# Mutating a minibinder against the chaperone modulator CbpM

Target, CbpM from Pseudoalteromonas (possibly one domain of the protein): MQIIVTQKEDLLTSTELCLSSDINEAILYELVEHSIAVPIEGKHVAEWKFTVSAVTLVKKAARIQHDFSLDWSAIALILQLLNERDELILENEMLKRHLSRFNHLE

Starting binder, a 90-residue minibinder: SSSSEEKKELLREIAEVAKDPSLLDAAAAVAILAGVGENGKPSEKRFEYLEKEGYDVEEIKELLKSLSPLEVARIMLEELKEEKKARRKQ

Computed backbone of the complex, before any changes:
């Protein structure tokens, strides 16, 4: 029987996000500080809640950090630049069909 | 500390150059080099990325023998700024 997923299953605590993304809490603090991960509620790490979609973004950021040995401010900029590139590609493709994406990390 | 401030300024300048959409990929490559942490060792994937973006990786490695990643990134950024100026003259 398929039951509608409760909001608890759609939201992650800080601990759950860290476990799901294979990061520690210190890294999570850096990701939140640089707006790479944005909690949807909570003022402190113990109260933070994240959507499940944050797992994908956090994993991408952590992989970039691991692969390139970058600090988090540079990773935040790189993710911003890649997002701007993807947006421009989509705008340019309003009348076209398919484009190769710049970022192959996903 | 002063290295941290220099890195912050360099990243800001990279973001400014990246406002030209034709330079986004090149700006990302410069940011990858500029963003190497203080204890970071050059990773092979970083050079693979730079090579895909058209940089002479052997020249970059030669510069890194005597210059920091931030210093090399500054050189690359100034080249991008000159590229931007040349396009505006058209």
């Amino acid at each position: 029987m398929q039951i509608i997923v409760t909001q608890k299953e759609d939201l992650l605590t800080s601990t759950e996000l860290c476990l799901s993304s294979d990061i520690n809490e210190a890294i999570l603090y850096e990701l939140v500080e640089h707006s790479i991960a944005v909690p949807i509620e909570g003022k402190h790490v113990a109260e933070w809640k994240f959507t499940v979609s944050a797992v994908t973004l956090v994993k991408k950021a952590a992989r970039i950090q691991h692969d390139f040995s970058l600090d988090w401010s540079a990773i935040a900029l790189i993710l911003q630049l890649l997002n701007e590139r993807d947006e421009l590609i989509l705008e340019n493709e309003m009348l076209k069909r398919h484009l190769s994406r710049f970022n192959h990390l996903e | 500390s002063s290295s941290s401030e220099e890195k912050k300024e360099l990243l800001r300048e990279i973001a400014e150059v990246a406002k030209d959409p034709s330079l986004l990929d090149a700006a990302a490559a410069v940011a990858i080099l500029a963003g190497v942490g203080e204890n970071g060792k050059p990773s092979e994937k970083r050079f693979e990325y730079l090579e895909k973006e058209g940089y002479d990786v052997e020249e970059i490695k030669e510069l890194l023998k005597s210059l920091s990643p931030l210093e090399v990134a500054r050189i690359m950024l100034e080249e991008l700024k000159e590229e931007k100026k040349a396009r505006r003259k058209q």

The site was a largely helical surface of the target, where Phe68, Leu70, Leu77, Ile78 and Leu81 formed a hydrophobic patch bordered by the charged Asp67, Asp71, Glu84 and Arg85. The binder met it with three helices and a loop. All structures and binding changes described here were computed, and none was measured in the laboratory.

Each mutant was made from, and compared with, the template, meaning the best design up to that point. Mutations always refer to binder residues.

## Lys7→Asp/Ala28→Pro

For the Lys7→Asp/Ala28→Pro mutant, predicted affinity stayed about level, and the template was kept. In helix 1, Lys7 had formed a salt bridge with target Asp71, which the like-charged aspartate could not replace. In helix 2, Pro28 retained alanine's contact with target Leu81 and also reached Leu82, while binder Asp25 gained a backbone hydrogen bond to target Arg85. Losses and gains may have cancelled, or each may have mattered little.

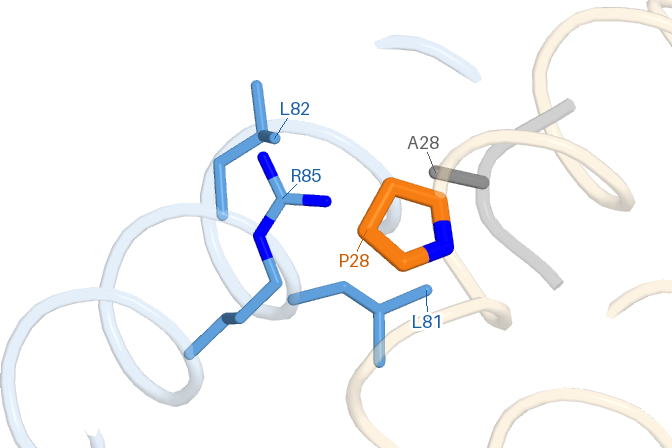
Ala28→Pro beside target Leu81, Leu82 and Arg85, with the old side chain in gray, the new one in orange and target residues in blue. The close-ups each come from a single predicted structure, whose polar contacts are dashed; only those that persist from model to model count as bonds in the text.

## Leu24→Arg/Ser43→Asp

According to the prediction, Leu24→Arg/Ser43→Asp bound far worse than the template. Leu24, in helix 2, had rested against target Leu81 and Glu84, and the loop residue Ser43 had hydrogen-bonded to the backbone of target Asp67. The mutant could not be docked reliably. Arginine near target Arg85 and aspartate near Asp67 both risked charge repulsion, so either could have been responsible.

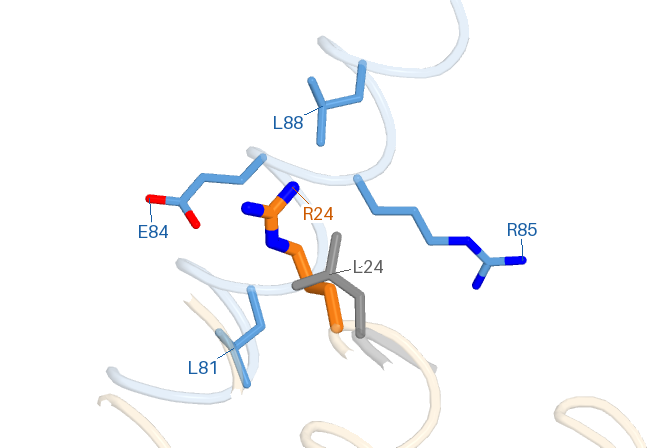
Leu24→Arg with target Leu81, Glu84, Arg85 and Leu88.

## Leu11→Ala

Modelled affinity after Leu11→Ala was sharply reduced. From helix 1, Leu11 had covered target Ser73, Ala74 and Leu77, and with alanine no dependable complex emerged. A methyl group presumably could not fill the space, suggesting that leucine's nonpolar bulk anchored this helix.

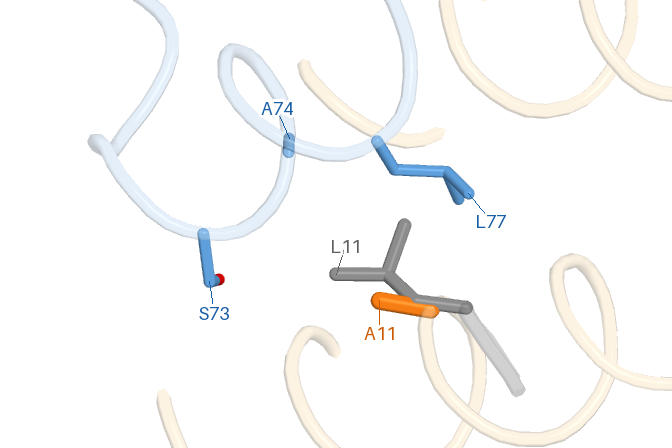
Leu11→Ala with target Ser73, Ala74 and Leu77.

## Ala27→Pro/Ala31→Gly

If Ala27→Pro/Ala31→Gly were made, binding would probably be severely compromised. Ala27 had only grazed target Leu81, whereas Ala31 had sat against Ile78. The mutant's placement was uncertain. Proline removes a backbone hydrogen bond donor and glycine adds flexibility, so either could have destabilized helix 2, and glycine also lacked the methyl group that met Ile78.

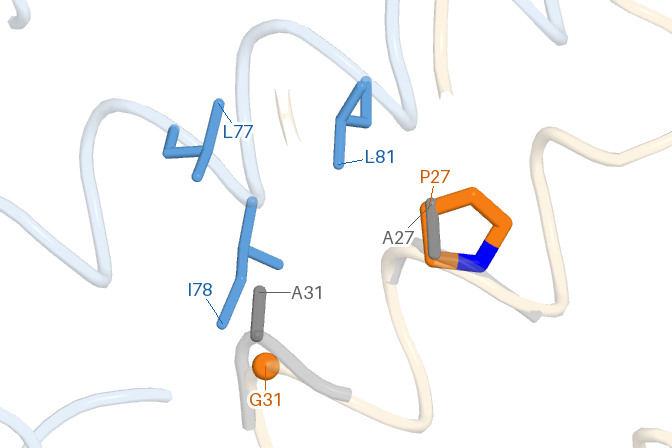
Ala27→Pro and Ala31→Gly with target Leu77, Ile78 and Leu81.

## Ala31→Gln/Lys45→Arg

Introducing Ala31→Gln/Lys45→Arg greatly lowered predicted affinity and left no trustworthy binding mode. Glutamine put a longer, polar side chain where alanine had met target Ile78. Lys45, in helix 3, had lain against target Asp67 and Phe68, forming a salt bridge with Asp67 close to the like-charged Arg63. Since arginine preserved the charge, crowding at position 31 seemed the likelier cause, although the pair could not be separated.

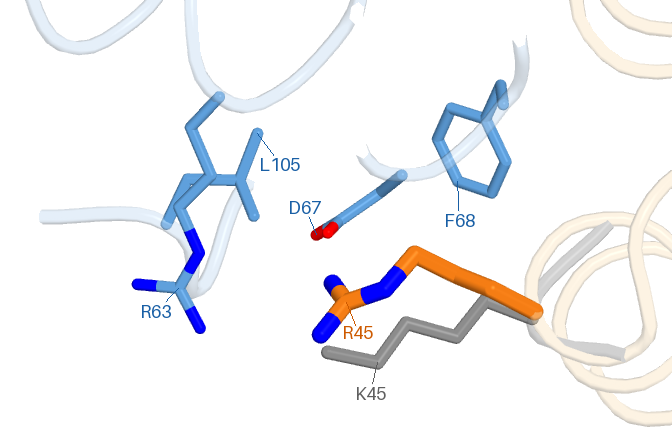
Lys45→Arg, laid onto the earlier design's pose, with target Arg63, Asp67 and Phe68.

## Leu11→Arg/Tyr49→Trp

For the Leu11→Arg/Tyr49→Trp mutant, computed affinity fell steeply, and no convincing complex was found. Arginine brought a charge to the mostly nonpolar surface of target Ser73, Ala74 and Leu77, while tryptophan enlarged the helix 3 ring that had leaned on Phe68. The result fitted a need for leucine's nonpolar bulk at position 11, but tryptophan may also have contributed.

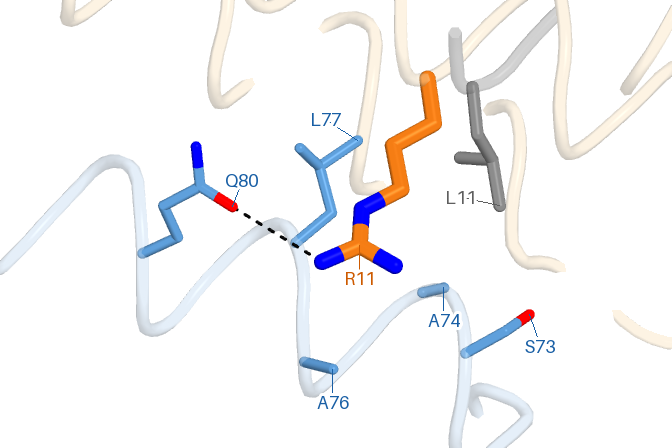
Leu11→Arg with target Ser73, Ala74, Leu77 and Gln80.

## Ala15→Asn/Leu24→Ile

According to the prediction, Ala15→Asn/Leu24→Ile bound better than the template, and both mutations were carried forward. In helix 1, Ala15 had hardly reached target Leu77; asparagine packed against it and hydrogen-bonded to Gln80. Ile24 kept leucine's contact with target Leu81 but not with Glu84, and binder Lys41 gained a backbone hydrogen bond to target Ser69. An amide plausibly suited the polar edge of the patch, though neither mutation was tested alone.

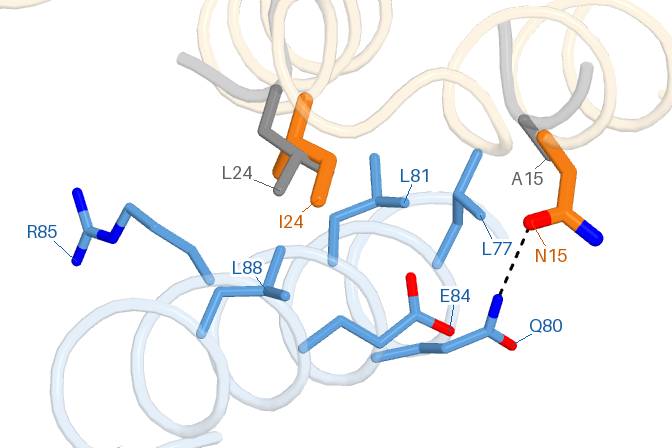
Ala15→Asn and Leu24→Ile with target Leu77, Gln80, Leu81 and Glu84.

## Ile32→Phe

Predicted affinity after Ile32→Phe was essentially unchanged, so isoleucine stayed. This helix 2 residue had contacted target Phe68 and Ile78. Phenylalanine touched Leu70 as well, but binder Tyr49 lost its contact with Phe68. The pocket apparently accepted a larger hydrophobic group without net benefit.

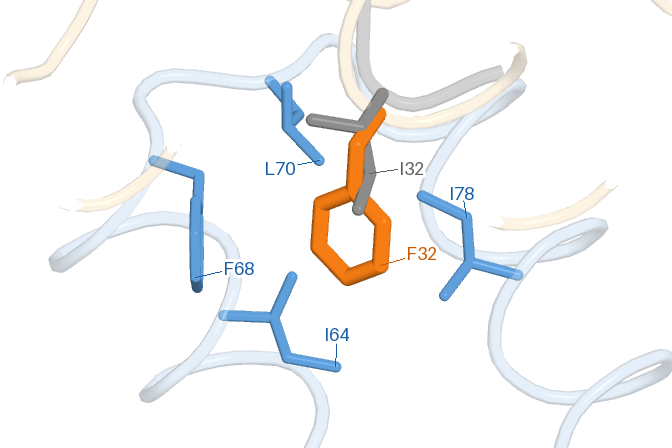
Ile32→Phe with target Phe68, Leu70 and Ile78.

## Glu38→Thr

If Glu38→Thr were made, binding would probably be unaffected, and the mutation was not adopted. Neither glutamate nor threonine at this loop position made a lasting contact with the target, which likely explains why removing the charge mattered so little.

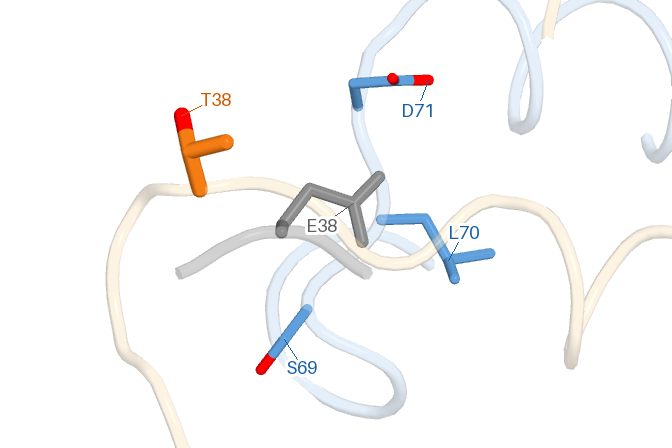
Glu38→Thr with target Ser69, Leu70 and Asp71.

## Ile14→Asn

Introducing Ile14→Asn drastically lowered modelled affinity. Ile14, in helix 1, had packed against target Leu77, and the mutant had no well-defined position on the target. An amide is costly to bury against a leucine without a hydrogen bond partner. Unlike neighbouring position 15, this one appeared to need a hydrophobic side chain.

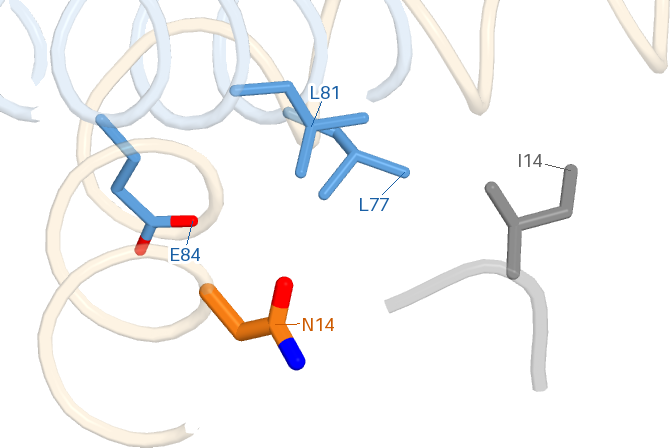
Ile14→Asn, laid onto the earlier design's pose, with target Leu77, Leu81 and Glu84.

## Val36→Ile

For the Val36→Ile mutant, predicted affinity fell. At the end of helix 2, both valine and isoleucine only brushed target Leu70, but the mutant lost the backbone hydrogen bond between binder Lys41 and target Ser69. The extra carbon added no real packing and may have strained the adjoining loop.

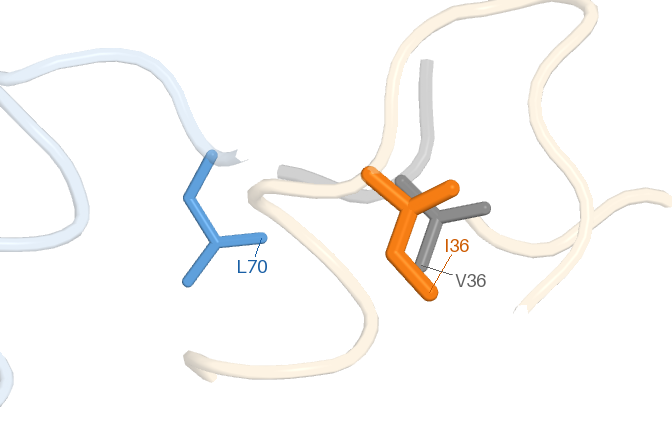
Val36→Ile with target Leu70.

## Val36→Ile/Glu38→Leu

According to the prediction, Val36→Ile/Glu38→Leu bound worse than the template. Ile36 now skimmed target Phe68 and Ser69 as well as Leu70, and Leu38, like glutamate, stayed clear of the target. Isoleucine was the likely cause, having lowered predicted affinity by itself. The Lys41 hydrogen bond was not lost here, so it could not explain both results.

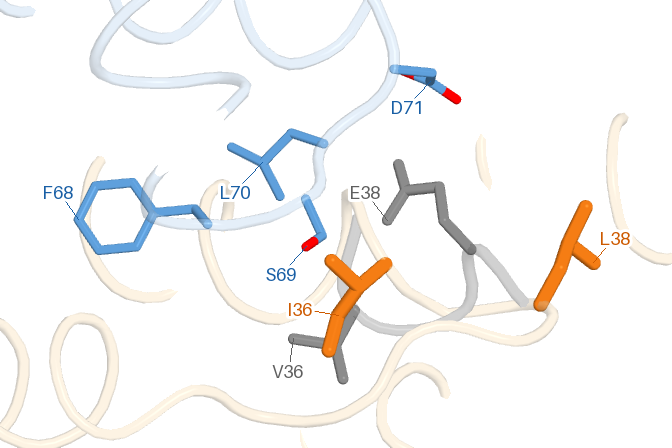
Val36→Ile and Glu38→Leu with target Phe68, Ser69, Leu70 and Asp71.

## Arg46→Val

Computed affinity after Arg46→Val was improved, and this mutant became the template. In helix 3, Arg46 had made only glancing contact with target Phe68 in the preceding template, whereas valine packed against the ring. A compact hydrophobic group probably suited that aromatic surface better than a long, flexible, charged one. The gain came despite loss of the hydrogen bond between binder Lys41 and target Ser69.

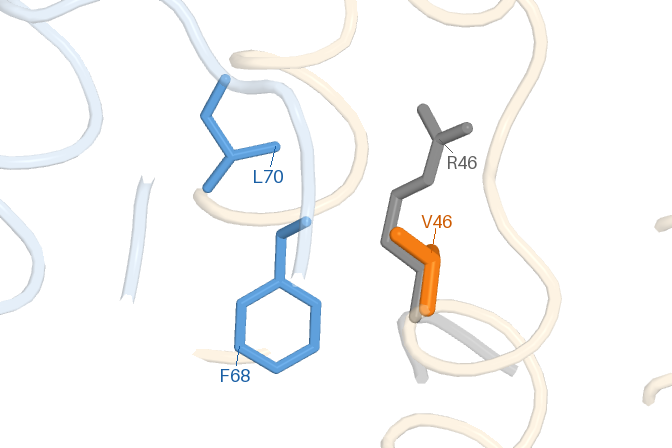
Arg46→Val with target Phe68 and Leu70.

## Ala31→Trp

If Ala31→Trp were made, binding would probably be badly compromised. Alanine had fitted against target Ile78, and with tryptophan no credible complex was obtained. This single mutation suggested that helix 2 lay too close to the target here to admit a large side chain, even a hydrophobic one, in keeping with the earlier glutamine mutant.

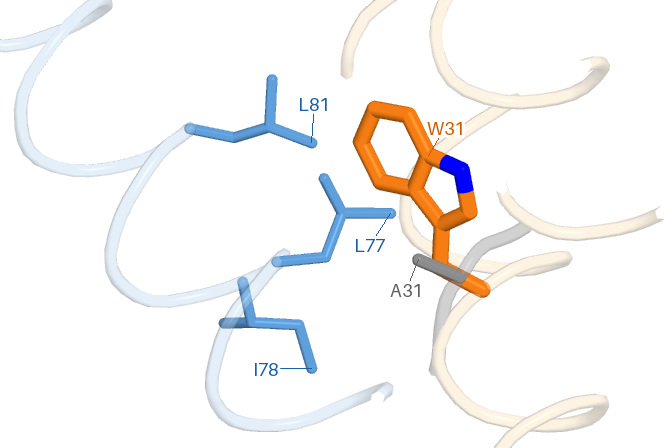
Ala31→Trp with target Leu77, Ile78 and Leu81.

## Lys7→His

Introducing Lys7→His kept predicted affinity about the same, and lysine was retained. Its packing and salt bridge with target Asp71 gave way to a hydrogen bond from histidine to the same residue. Together with the aspartate mutant, this suggested that the salt bridge was dispensable.

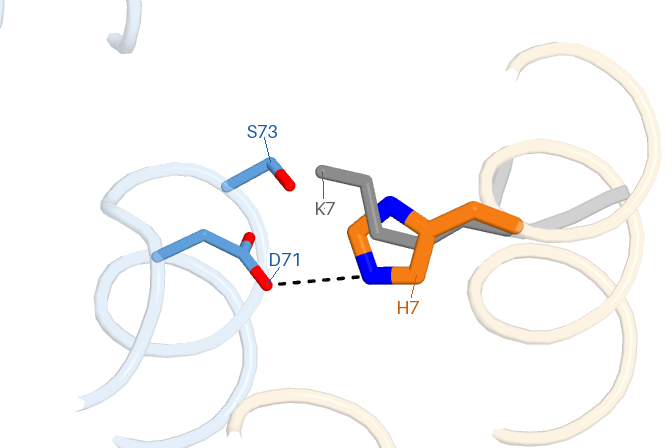
Lys7→His with target Asp71 and Ser73.

## Glu38→Pro

For the Glu38→Pro mutant, modelled affinity stayed roughly level, and the template stood. Proline, like glutamate, formed no persistent contact with the target. The loop apparently tolerated even a constrained backbone here.

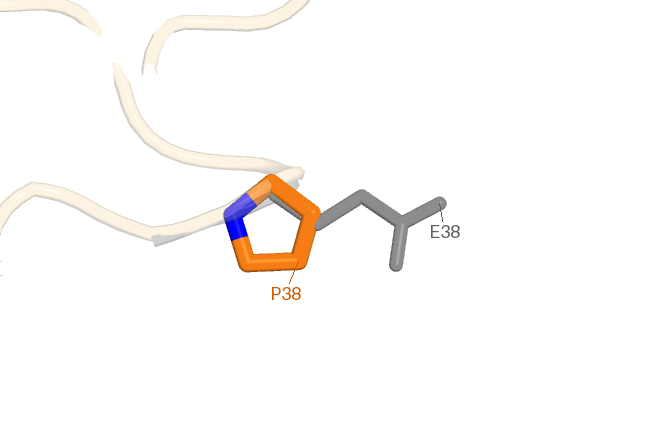
Glu38→Pro, with no target residue close enough to be drawn.

## Val36→Phe

According to the prediction, Val36→Phe bound far worse than the template. Valine had lightly touched target Phe68, Ser69 and Leu70, and the phenylalanine mutant could not be placed with confidence. With isoleucine also unfavorable, space beside this target loop seemed tight. A residue that makes little contact does not necessarily have room to grow.

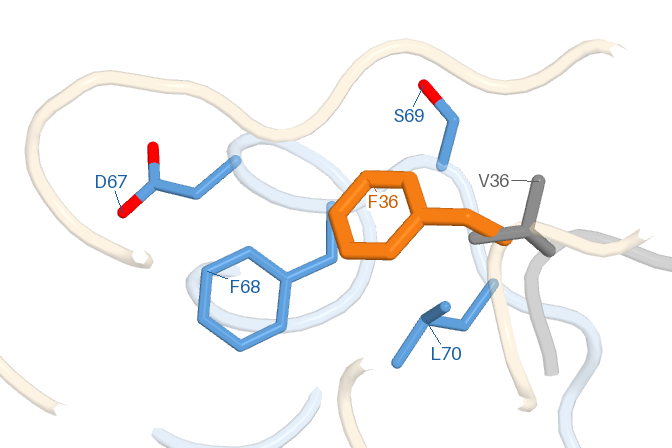
Val36→Phe with target Asp67, Phe68, Ser69 and Leu70.

## Ala28→Ile

Predicted affinity after Ala28→Ile was improved, and the mutation was carried forward. In the template, alanine had scarcely reached target Ile78 and Leu81. Isoleucine packed against Leu81 and Leu82, although binder Ile24 lost its contact with Leu81. The branched side chain probably filled a hydrophobic gap. Proline had reached the same leucines without a gain, but it was smaller, less suited to a helix and accompanied by Lys7→Asp.

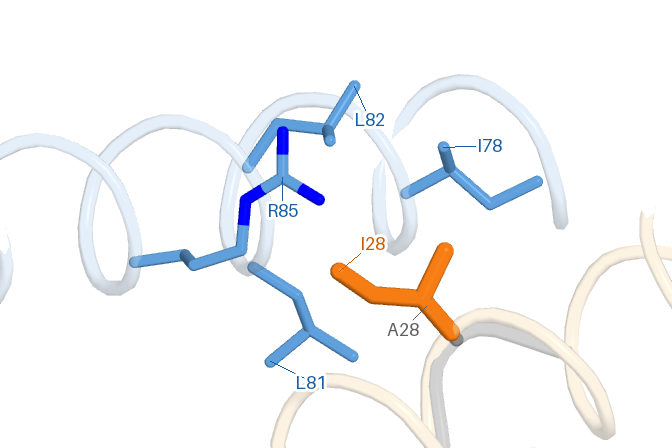
Ala28→Ile with target Ile78, Leu81, Leu82 and Arg85.

## Ala26→Leu/Ile32→Met

If Ala26→Leu/Ile32→Met were made, binding would probably be little changed, so neither mutation was kept. Position 26, in helix 2, did not engage the target with either side chain. Met32 reproduced isoleucine's contacts with target Phe68, Leu70 and Ile78, while binder Ser43 lost its hydrogen bond to the target's Asp67 backbone. Position 32 again seemed tolerant of different hydrophobic shapes.

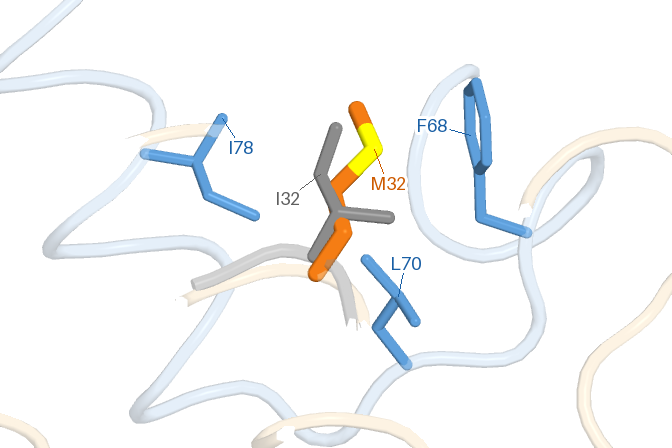
Ile32→Met with target Phe68, Leu70 and Ile78.

## The resulting design

The best design carried Ala15→Asn/Leu24→Ile/Ala28→Ile/Arg46→Val. It was predicted to bind far better than the starting binder, through a confidently modelled interface.

Final binder: SSSSEEKKELLREINEVAKDPSLIDAAIAVAILAGVGENGKPSEKVFEYLEKEGYDVEEIKELLKSLSPLEVARIMLEELKEEKKARRKQ

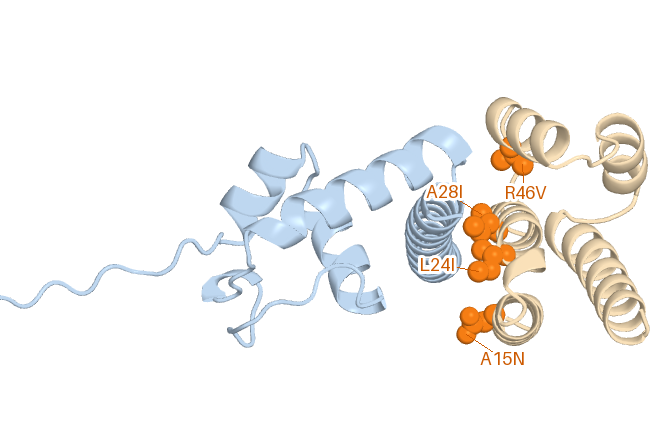
The whole final complex, with the target in pale blue, the binder in pale orange and the side chains that differ from the start as orange spheres.

## What this target wants from a binder

The predictions favored hydrophobic side chains sized to fit the target's nonpolar patch. In helix 1, binder Leu11 and Ile14 covered target Leu77, and shrinking the former or making the latter polar was very costly. In helix 2, position 28 favored isoleucine against target Leu81 and Leu82, position 31 a small alanine against Ile78, and position 32 accepted isoleucine, phenylalanine or methionine against Phe68, Leu70 and Ile78. In helix 3, position 46 favored valine over arginine, joining Tyr49 on target Phe68.

Polar groups fitted at the edges. Binder Asn15, adopted together with Ile24, hydrogen-bonded to target Gln80. Binder Asp25 and Lys45 formed salt bridges with target Arg85 and Asp67, and the Gly35 backbone bonded to that of target Asp71, though none of these was tested in isolation. Positions 7 and 38 appeared permissive.

The predictions argued against enlarging Ala31 or Val36 and against removing hydrophobic cover from target Leu77. Less certainly, because the evidence came from double mutants, they also disfavored arginine at positions 11 and 24, aspartate at 43, and helix-breaking residues at 27 and 31.